Engineer: Which surface of the target does this antibody cover?

Analyst: It covers a short strand, the neighbouring loop and the C-terminal helix of a bacterial type II toxin-antitoxin system HicA family toxin. Structures and binding changes alike are computed predictions, not measurements.

Engineer: The target sequence is: MKKYSSNKDINMLVRILLKKKGWSIKQGRHPRLITPSGIKITVPSTPSDCRAFKSFKMDIRRLKEL

The starting antibody Fv is: VH: QVQLVQSGGEVKKPGASVKVSCKASGYISTYDMMSWVRQAPGQGLEWMGWIIAKFNDLKYAQKVQGRVSMTIDTHTSTANMELRSLRSDDTAVYYCAKLFSLYEDYYKYRPESVWGQGTTVTVSS VL: DVVMTQSPLSLPVTLGQPASISCRSSQSLVSSDGKNRLSWFQQRPGQSPRRLIYKASIRDSGVPDRFSGSGSGTDFTLKISRVEAEDVGVYYCMQYLRAPFTFGGGTKVEIK

Here is the predicted structure of the unmutated complex.
Amino acid sequence: MKKYSSNKDINMLVRILLKKKGWSIKQGRHPRLITPSGIKITVPSTPSDCRAFKSFKMDIRRLKEL
Amino acid sequence: QVQLVQSGGEVKKPGASVKVSCKASGYISTYDMMSWVRQAPGQGLEWMGWIIAKFNDLKYAQKVQGRVSMTIDTHTSTANMELRSLRSDDTAVYYCAKLFSLYEDYYKYRPESVWGQGTTVTVSS
Amino acid sequence: DVVMTQSPLSLPVTLGQPASISCRSSQSLVSSDGKNRLSWFQQRPGQSPRRLIYKASIRDSGVPDRFSGSGSGTDFTLKISRVEAEDVGVYYCMQYLRAPFTFGGGTKVEIK
Repeated sequence: MKKYSSNKDINMLVRILLKKKGWSIKQGRHPRLITPSGIKITVPSTPSDCRAFKSFKMDIRRLKEL
Repeated sequence: QVQLVQSGGEVKKPGASVKVSCKASGYISTYDMMSWVRQAPGQGLEWMGWIIAKFNDLKYAQKVQGRVSMTIDTHTSTANMELRSLRSDDTAVYYCAKLFSLYEDYYKYRPESVWGQGTTVTVSS
Repeated sequence: DVVMTQSPLSLPVTLGQPASISCRSSQSLVSSDGKNRLSWFQQRPGQSPRRLIYKASIRDSGVPDRFSGSGSGTDFTLKISRVEAEDVGVYYCMQYLRAPFTFGGGTKVEIK
């Protein structure tokens, strides 16, 4: 099972999104989640801030409204 | 009330480069999608790409991929587009536009769309 | 790439009469929220484009209510209920479901 983040909640959210039509991920030094519209956002792979999941989730919500 | 003011028109020779600037009269959010759209004489609109500062995200249309660079400076509220290796078929009016703002969805109001006045670039020998 | 096809190319209209512009996409524009990622733009002679409608049917702020958008999936319509002199110009649809964003070829609205 692929891991995209050391944060469990971020990792689960990414996995859920990747099952949805049009979502993908671009591998590299800093993995980037790609929305159906083509916008790329960096997945926090080793977040040190306890608020990292909340911040990432909010950015995902904003991107979905596009 | 936000206005986008673009740099003046330019005449260029084939093979040269052009840089078009786009300055907002007000605030540009890091969540704004700043886009560039061009229109050849008597033709329709052609999307060229976007930049979103918050995500450091750039996307270019395939036709200009490799010849275009887009930047945005949110401190000076200025976006720039550079097109290199100009050809005669790059002759067009170039528009900057704030097509979407992700931040604006927070307040349940309609997304604002703002366009610059256009910059005429003529490529001729 | 999503191809956008507009008709008619030219639309002469009598003042006060309705106008209807068609836009068809090569792919469905429905997003996960059930709404279509289609915008309509107006470009008056000598001016920059102005967005009228987004998400197929939602009017932008300041756009007169004589403009309405409808349609879903691949077929979309912009209607002007009573054409006024200021409505002269070229109208474009644009899909923004996925990059590259693509425009229709435009419909020129003229007063007879």

Numbering is sequential along each chain. H: marks the heavy chain, L: the light chain, and target residues have no prefix. What touches what?

Analyst: H:M33, H:W50 and H:I52 gather around I39 on the strand, while H:D57 forms a salt bridge with K40. H:F55 spans strand and helix, and H:Y31 hydrogen-bonds to D59 and R62 in the helix. H:F100, H:L102 and L:R37 surround the terminal L66, and CDR-L3 meets the loop at S37.

Engineer: Does the first candidate, H:Y103->D in CDR-H3, improve or worsen binding?

Analyst: It is predicted to improve it, and becomes the best design so far. Neither side chain touches the target consistently, and H:F55 and H:N56 lose their backbone hydrogen bonds to R32. An acid may suit this basic target, but the contacts don't explain the gain.

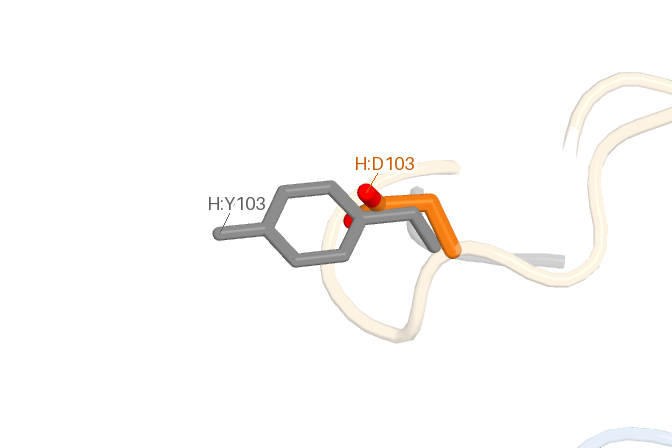
H:Y103->D has no target residue near enough to draw; close-ups show old side chains in gray, new ones in orange and target residues in blue. Only one of the repeated predictions is pictured each time, with dashes for its possible hydrogen bonds; the text counts only contacts that most of the models share.

Engineer: Would H:Y31->T in CDR-H1 bind less well than the best design so far?

Analyst: Yes, far less well in the prediction. Tyrosine lies against R62 and hydrogen-bonds to it and D59. With threonine, the complex cannot be placed reliably. Threonine also has a hydroxyl, but probably lacks the reach and flat surface needed here.

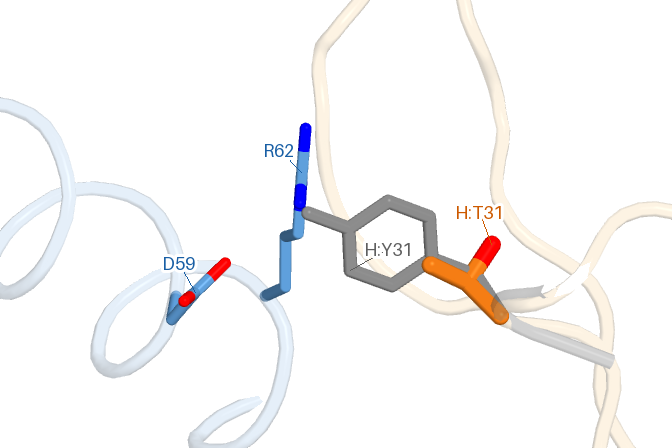
H:Y31->T is shown with target D59 and R62.

Engineer: What would you expect from L:R98->L with L:A99->T in CDR-L3?

Analyst: Probably much weaker binding. L:R98 grazes P36 and S37, and L:A99 makes a backbone-to-backbone hydrogen bond with S37. The candidate has no dependable binding position. Lost charge or a branched side chain might disturb this close approach, but I cannot separate them.

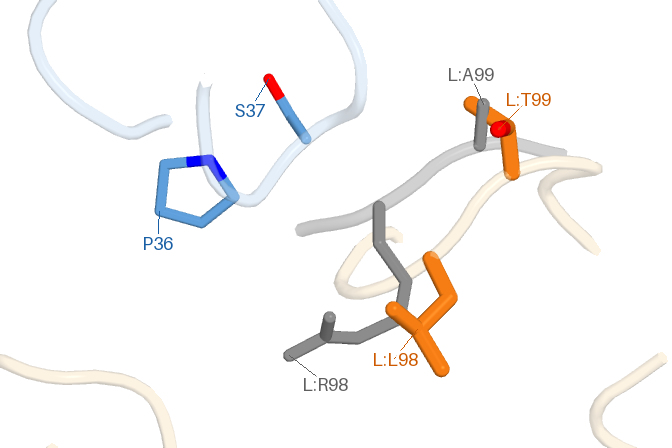
L:R98->L and L:A99->T appear with target P36 and S37.

Engineer: Do H:D57->H and H:L58->E in CDR-H2, plus L:Y96->L in CDR-L3, help or hurt?

Analyst: They are predicted to hurt badly. Beforehand, H:D57 touches I39 and bonds to both the charge and backbone of K40, H:L58 hydrogen-bonds to K40 through its backbone, and L:Y96 brushes S37 and L66. The new arrangement is too uncertain to read, so no single mutation takes the blame.

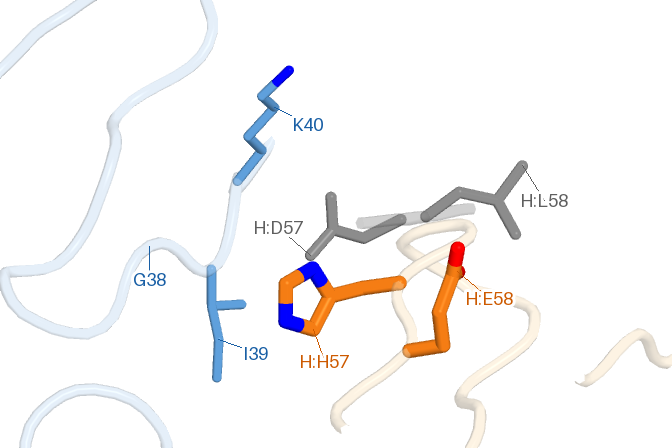
H:D57->H and H:L58->E are shown with target G38, I39 and K40.

Engineer: Would H:Y31->I, L:Y96->F and L:L97->Q together bind less well?

Analyst: Yes, less well according to the model, which leaves the docking uncertain. Isoleucine cannot supply the tyrosine's hydrogen bonds to D59 and R62, while the original light-chain residues only skim P36, S37 and L66. Given the threonine result, I suspect H:Y31, though it isn't isolated here.

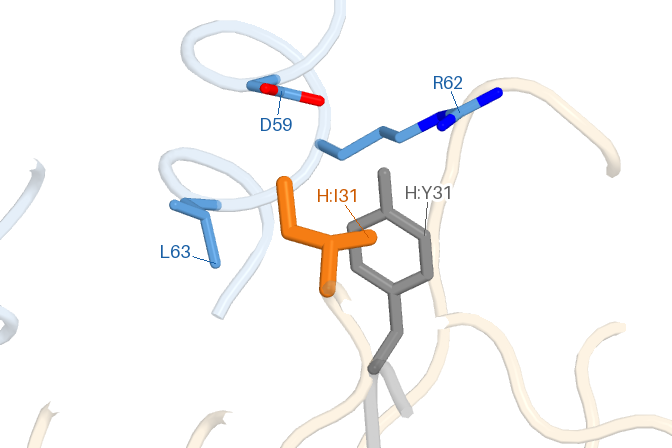
H:Y31->I is shown with target D59, R62 and L63.

Engineer: What should L:S31->L in CDR-L1 with L:Y96->F do to binding?

Analyst: Probably strengthen it, making this the best design so far. Serine has no lasting contact, whereas leucine rests on P36, and L:F96 settles against L66, which tyrosine only brushes. L:R37 loses its packing on L66 and a hydrogen bond to the K64 backbone. The new nonpolar contacts plausibly outweigh that.

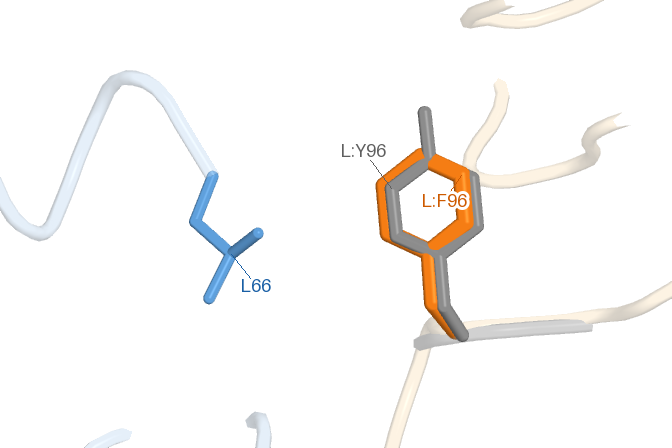
L:Y96->F appears beside target L66.

Engineer: Do H:D57->S, H:Y107->G in CDR-H3 and L:S32->D in CDR-L1 improve or worsen binding?

Analyst: They improve predicted binding, and all three carry forward. H:S57 gives up the bonds to K40, keeping only a light touch there and on I39. H:G107 drops the tyrosine's contact with E65. However, L:D32 hydrogen-bonds to the K21 backbone, where serine makes no stable contact, and L:L31 now leans on K21 too. That foothold may offset the losses.

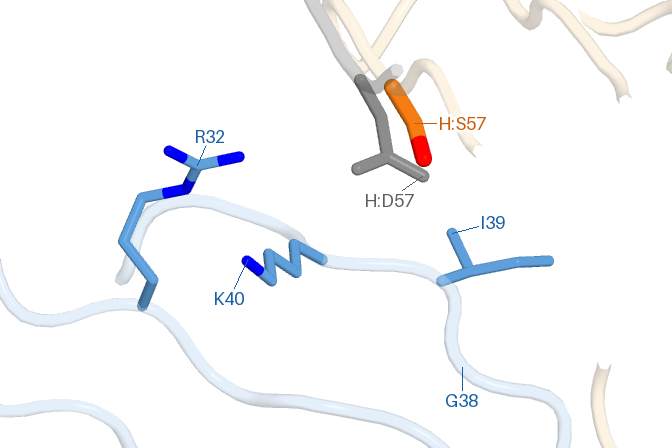
H:D57->S is shown with target R32, G38, I39 and K40.

Engineer: Would H:S57->A bind less well than that?

Analyst: Yes, the predicted drop is large. Both residues just graze I39 and K40, while packing on S37 passes from L:R98 to L:F101. That hardly explains the drop. Perhaps a small polar side chain supports CDR-H2 in a way alanine cannot.

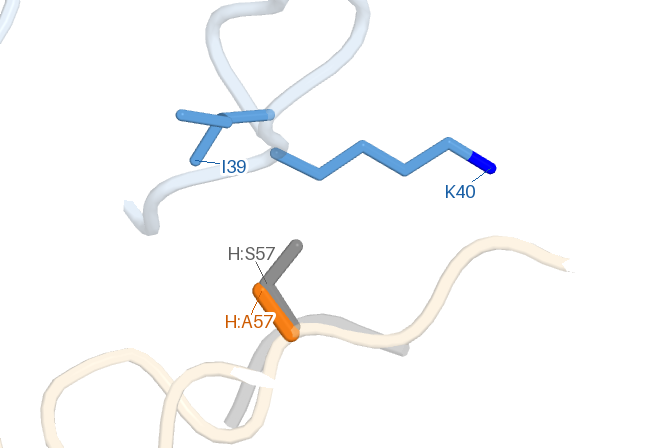
H:S57->A appears with target I39 and K40.

Engineer: What would you expect H:Y109->P in CDR-H3 to do?

Analyst: Probably nothing to binding, and it isn't kept. Neither residue holds a target contact, and L:L97 loses its backbone hydrogen bond with S37 at no evident cost. This spot seems to tolerate proline's rigidity.

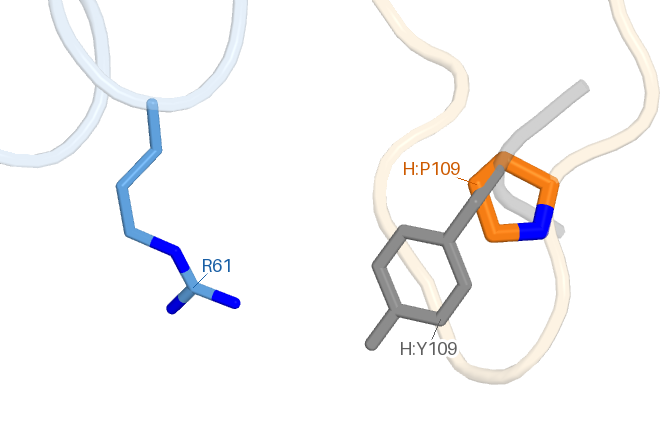
H:Y109->P is shown with target R61.

Engineer: Does H:M33->L in CDR-H1 help or hurt?

Analyst: Neither; the prediction looks neutral, so methionine stays. It packs against I39, while leucine touches I39 and L66 only lightly. A similarly sized hydrophobic residue appears sufficient.

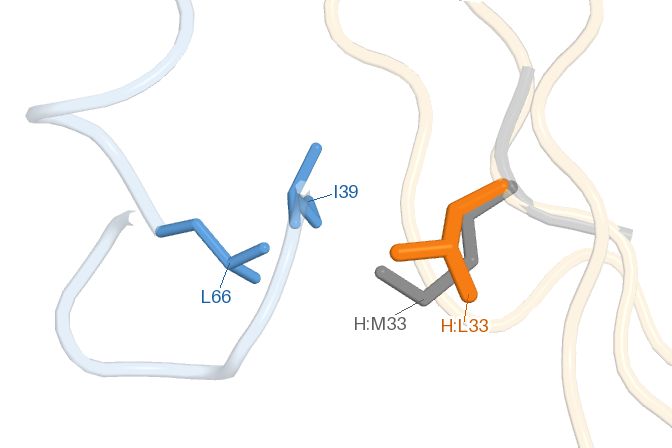
H:M33->L appears with target I39 and L66.

Engineer: Would L:L31->W with L:D32->E bind less well?

Analyst: Yes, it is modelled as weaker. Both positions let go of K21. Tryptophan covers W23 and P36 and hydrogen-bonds to the K64 backbone, while glutamate bonds to W23 and forms salt bridges with K20 and K64. CDR-H2 regains hydrogen bonds to R32 and K40, but H:F55 leaves L63 and L:R98 slips off S37. The larger pair may shift the whole fit, despite those attractive bonds.

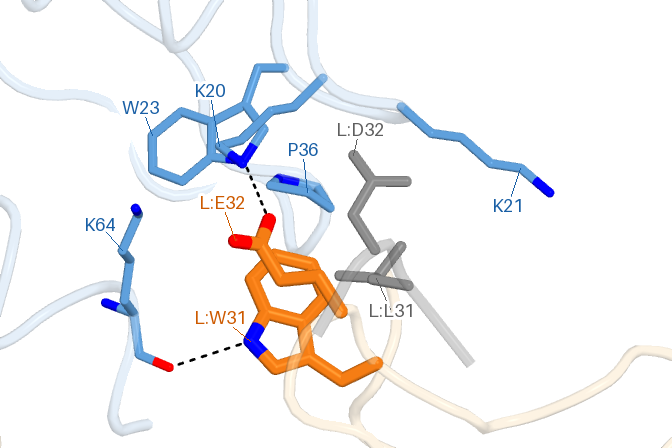
L:L31->W and L:D32->E are shown with target K20, K21, W23, P36 and K64.

Engineer: What should the reversal L:F96->Y do?

Analyst: Probably leave binding unchanged, and phenylalanine stays. Either ring sits on L66. L:K35 gains a hydrogen bond to the K64 backbone, while L:K55 loses its bond to E65 and L:L97 its bond to S37. This suggests L:S31->L drove the earlier paired gain, although the background now differs.

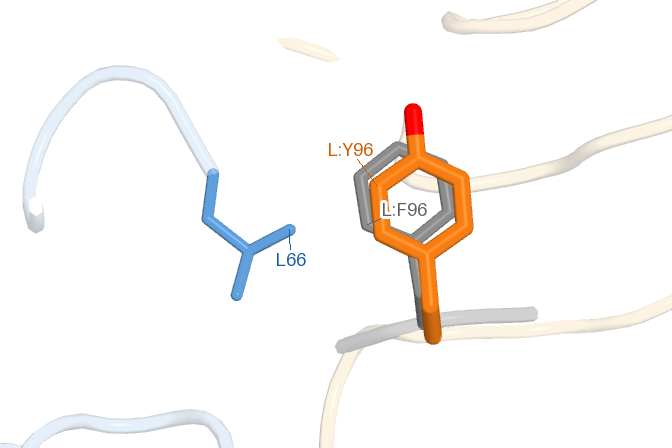
L:F96->Y appears beside target L66.

Engineer: Does H:S57->D improve or worsen binding?

Analyst: Neither in the prediction, so serine remains. Aspartate replaces its light touch with packing on I39 and K40, the salt bridge and the hydrogen bond to the K40 backbone. H:L58 bonds to K40 again too. An exposed salt bridge may gain little over contact with water. The earlier triple's gain therefore probably comes from H:Y107->G, L:S32->D or both.

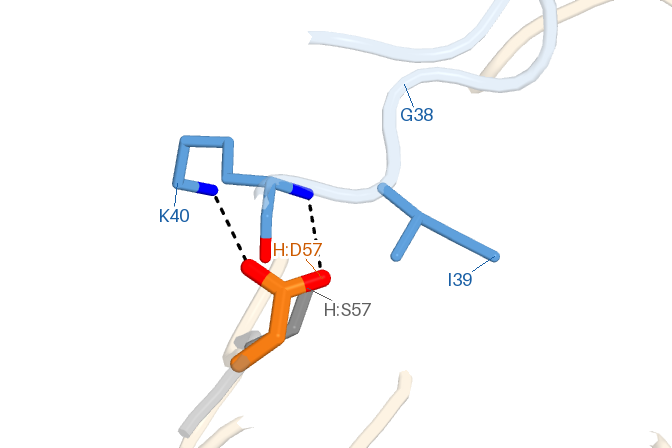
H:S57->D is shown with target G38, I39 and K40.

Engineer: Would H:Y109->P, L:K35->S in CDR-L1 and L:R98->A bind less well?

Analyst: Yes, I expect weaker binding. The first two positions have no persistent contact either way, but L:A98 only skims P36 and S37, where arginine packs on S37. L:L31 loses K21 and L:K55 loses E65. New contacts from H:M33 to L66, H:S57 to K40 and L:F101 to S37 apparently don't compensate. Proline alone looks neutral, which points toward the light-chain mutations.

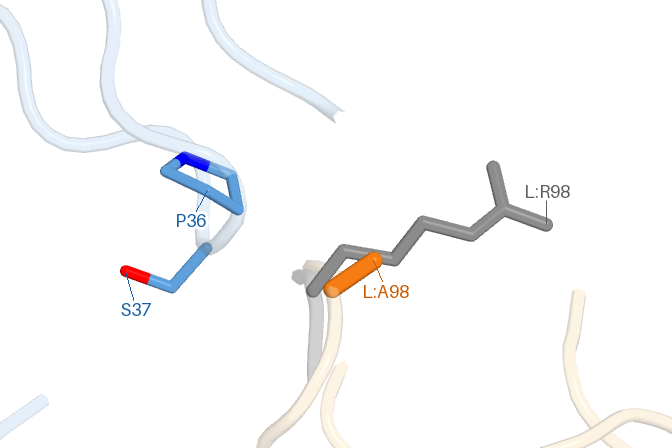
L:R98->A appears with target P36 and S37.

Engineer: What would you expect from H:F55->I in CDR-H2 with H:F100->Y in CDR-H3?

Analyst: Probably weaker binding. Isoleucine keeps I41 and D59 but misses L63, while H:Y100 retains the contact with L66. H:Y31 gains packing on D59 but loses its hydrogen bond to R62, and H:K54 gains a hydrogen bond to S55 and a salt bridge with D59. The ring of H:F55 may fill its space better, though the added hydroxyl could also matter.

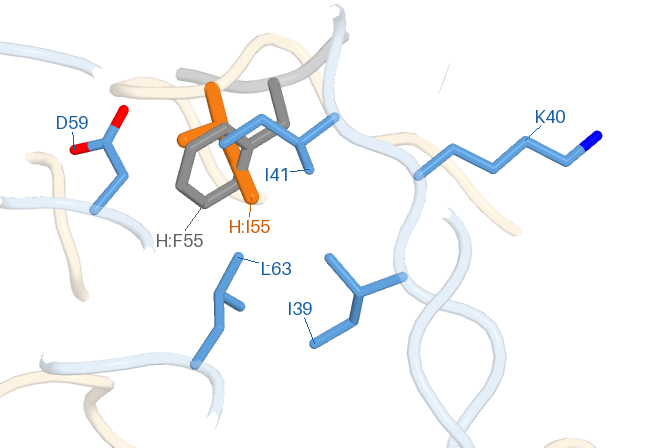
H:F55->I is shown with target I39, K40, I41, D59 and L63.

Engineer: Do H:Y109->P, L:R37->K in CDR-L1 and L:R98->A help or hurt?

Analyst: They hurt predicted binding. H:P109 still has no stable contact. Lysine preserves the arginine's hydrogen bond to the L66 backbone and adds packing there. L:A98 again loosens on S37, although L:F101 moves in and H:F55 regains its bond to R32. L:R98->A is the shared suspect, without being isolated.

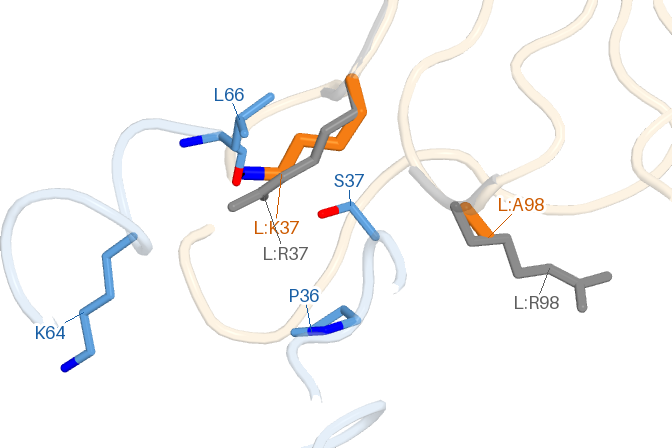
L:R37->K and L:R98->A appear with target P36, S37, K64 and L66.

Engineer: Would H:M33->I with L:L97->I bind less well?

Analyst: No, about as well in the model, and neither is adopted. H:I33 trades packing on I39 for glancing contact with I39 and L66, and L:I97 keeps the backbone hydrogen bond with S37. H:L102 picks up L63, and L:F101 replaces L:R98 against S37. Similar hydrophobic bulk seems enough.

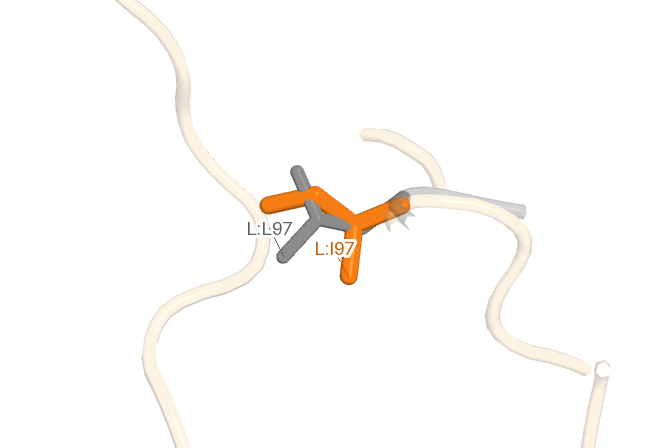
L:L97->I is shown with no target residue near enough to draw.

Engineer: What should L:L97->G do to binding?

Analyst: Probably weaken it greatly. Glycine loses the backbone hydrogen bond and merely brushes P36 and S37. L:L31 leaves K21 and L:R98 comes off S37, though H:S57 gains a bond to the K40 backbone. Other candidates lose the S37 bond harmlessly, so I infer that glycine's flexibility and missing bulk unsettle CDR-L3.

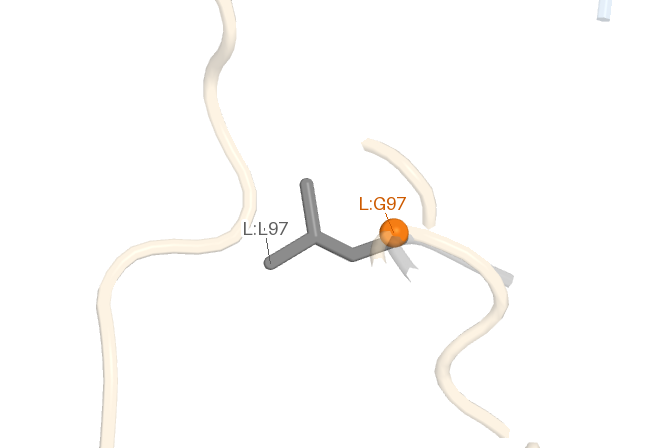
L:L97->G is shown with no target residue near enough to draw.

Engineer: Which design comes out best overall?

Analyst: The one combining H:D57->S, H:Y103->D, H:Y107->G, L:S31->L, L:S32->D and L:Y96->F. It is predicted to bind far better than the start, with moderate confidence in its interface.

Its sequence is: VH: QVQLVQSGGEVKKPGASVKVSCKASGYISTYDMMSWVRQAPGQGLEWMGWIIAKFNSLKYAQKVQGRVSMTIDTHTSTANMELRSLRSDDTAVYYCAKLFSLDEDYGKYRPESVWGQGTTVTVSS VL: DVVMTQSPLSLPVTLGQPASISCRSSQSLVLDDGKNRLSWFQQRPGQSPRRLIYKASIRDSGVPDRFSGSGSGTDFTLKISRVEAEDVGVYYCMQFLRAPFTFGGGTKVEIK

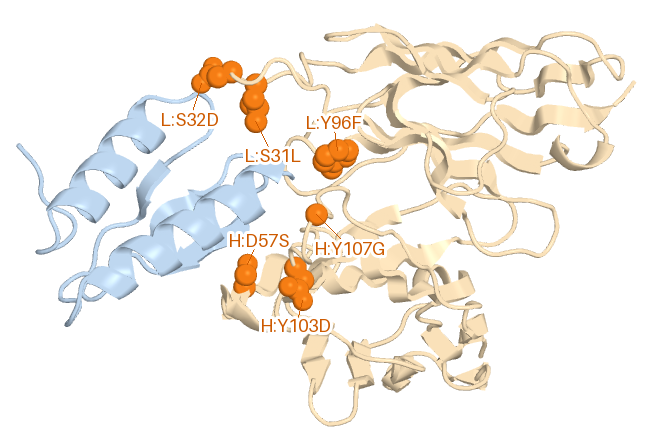
The whole final complex shows the target in pale blue, the binder in pale orange and side chains that differ from the start as orange spheres.

Engineer: What does this target want from a binder?

Analyst: The predictions favor hydrophobic cover over I39, I41, L63 and L66, supplied by H:M33, H:W50, H:I52, H:F55, H:F100, H:L102 and L:F96. They favor tyrosine at H:31 against D59 and R62, serine or aspartate at H:57 beside K40, and leucine and aspartate at L:31 and L:32 facing P36 and K21. Beside S37, they favor leucine or isoleucine at L:97 and, less certainly, arginine at L:98. H:33 tolerates similar aliphatic residues, and L:96 takes phenylalanine or tyrosine.

They argue against shrinking H:Y31, putting alanine at H:57 or glycine at L:97, and enlarging L:L31 and L:D32 together. Extra salt bridges alone are no reason to expect tighter binding.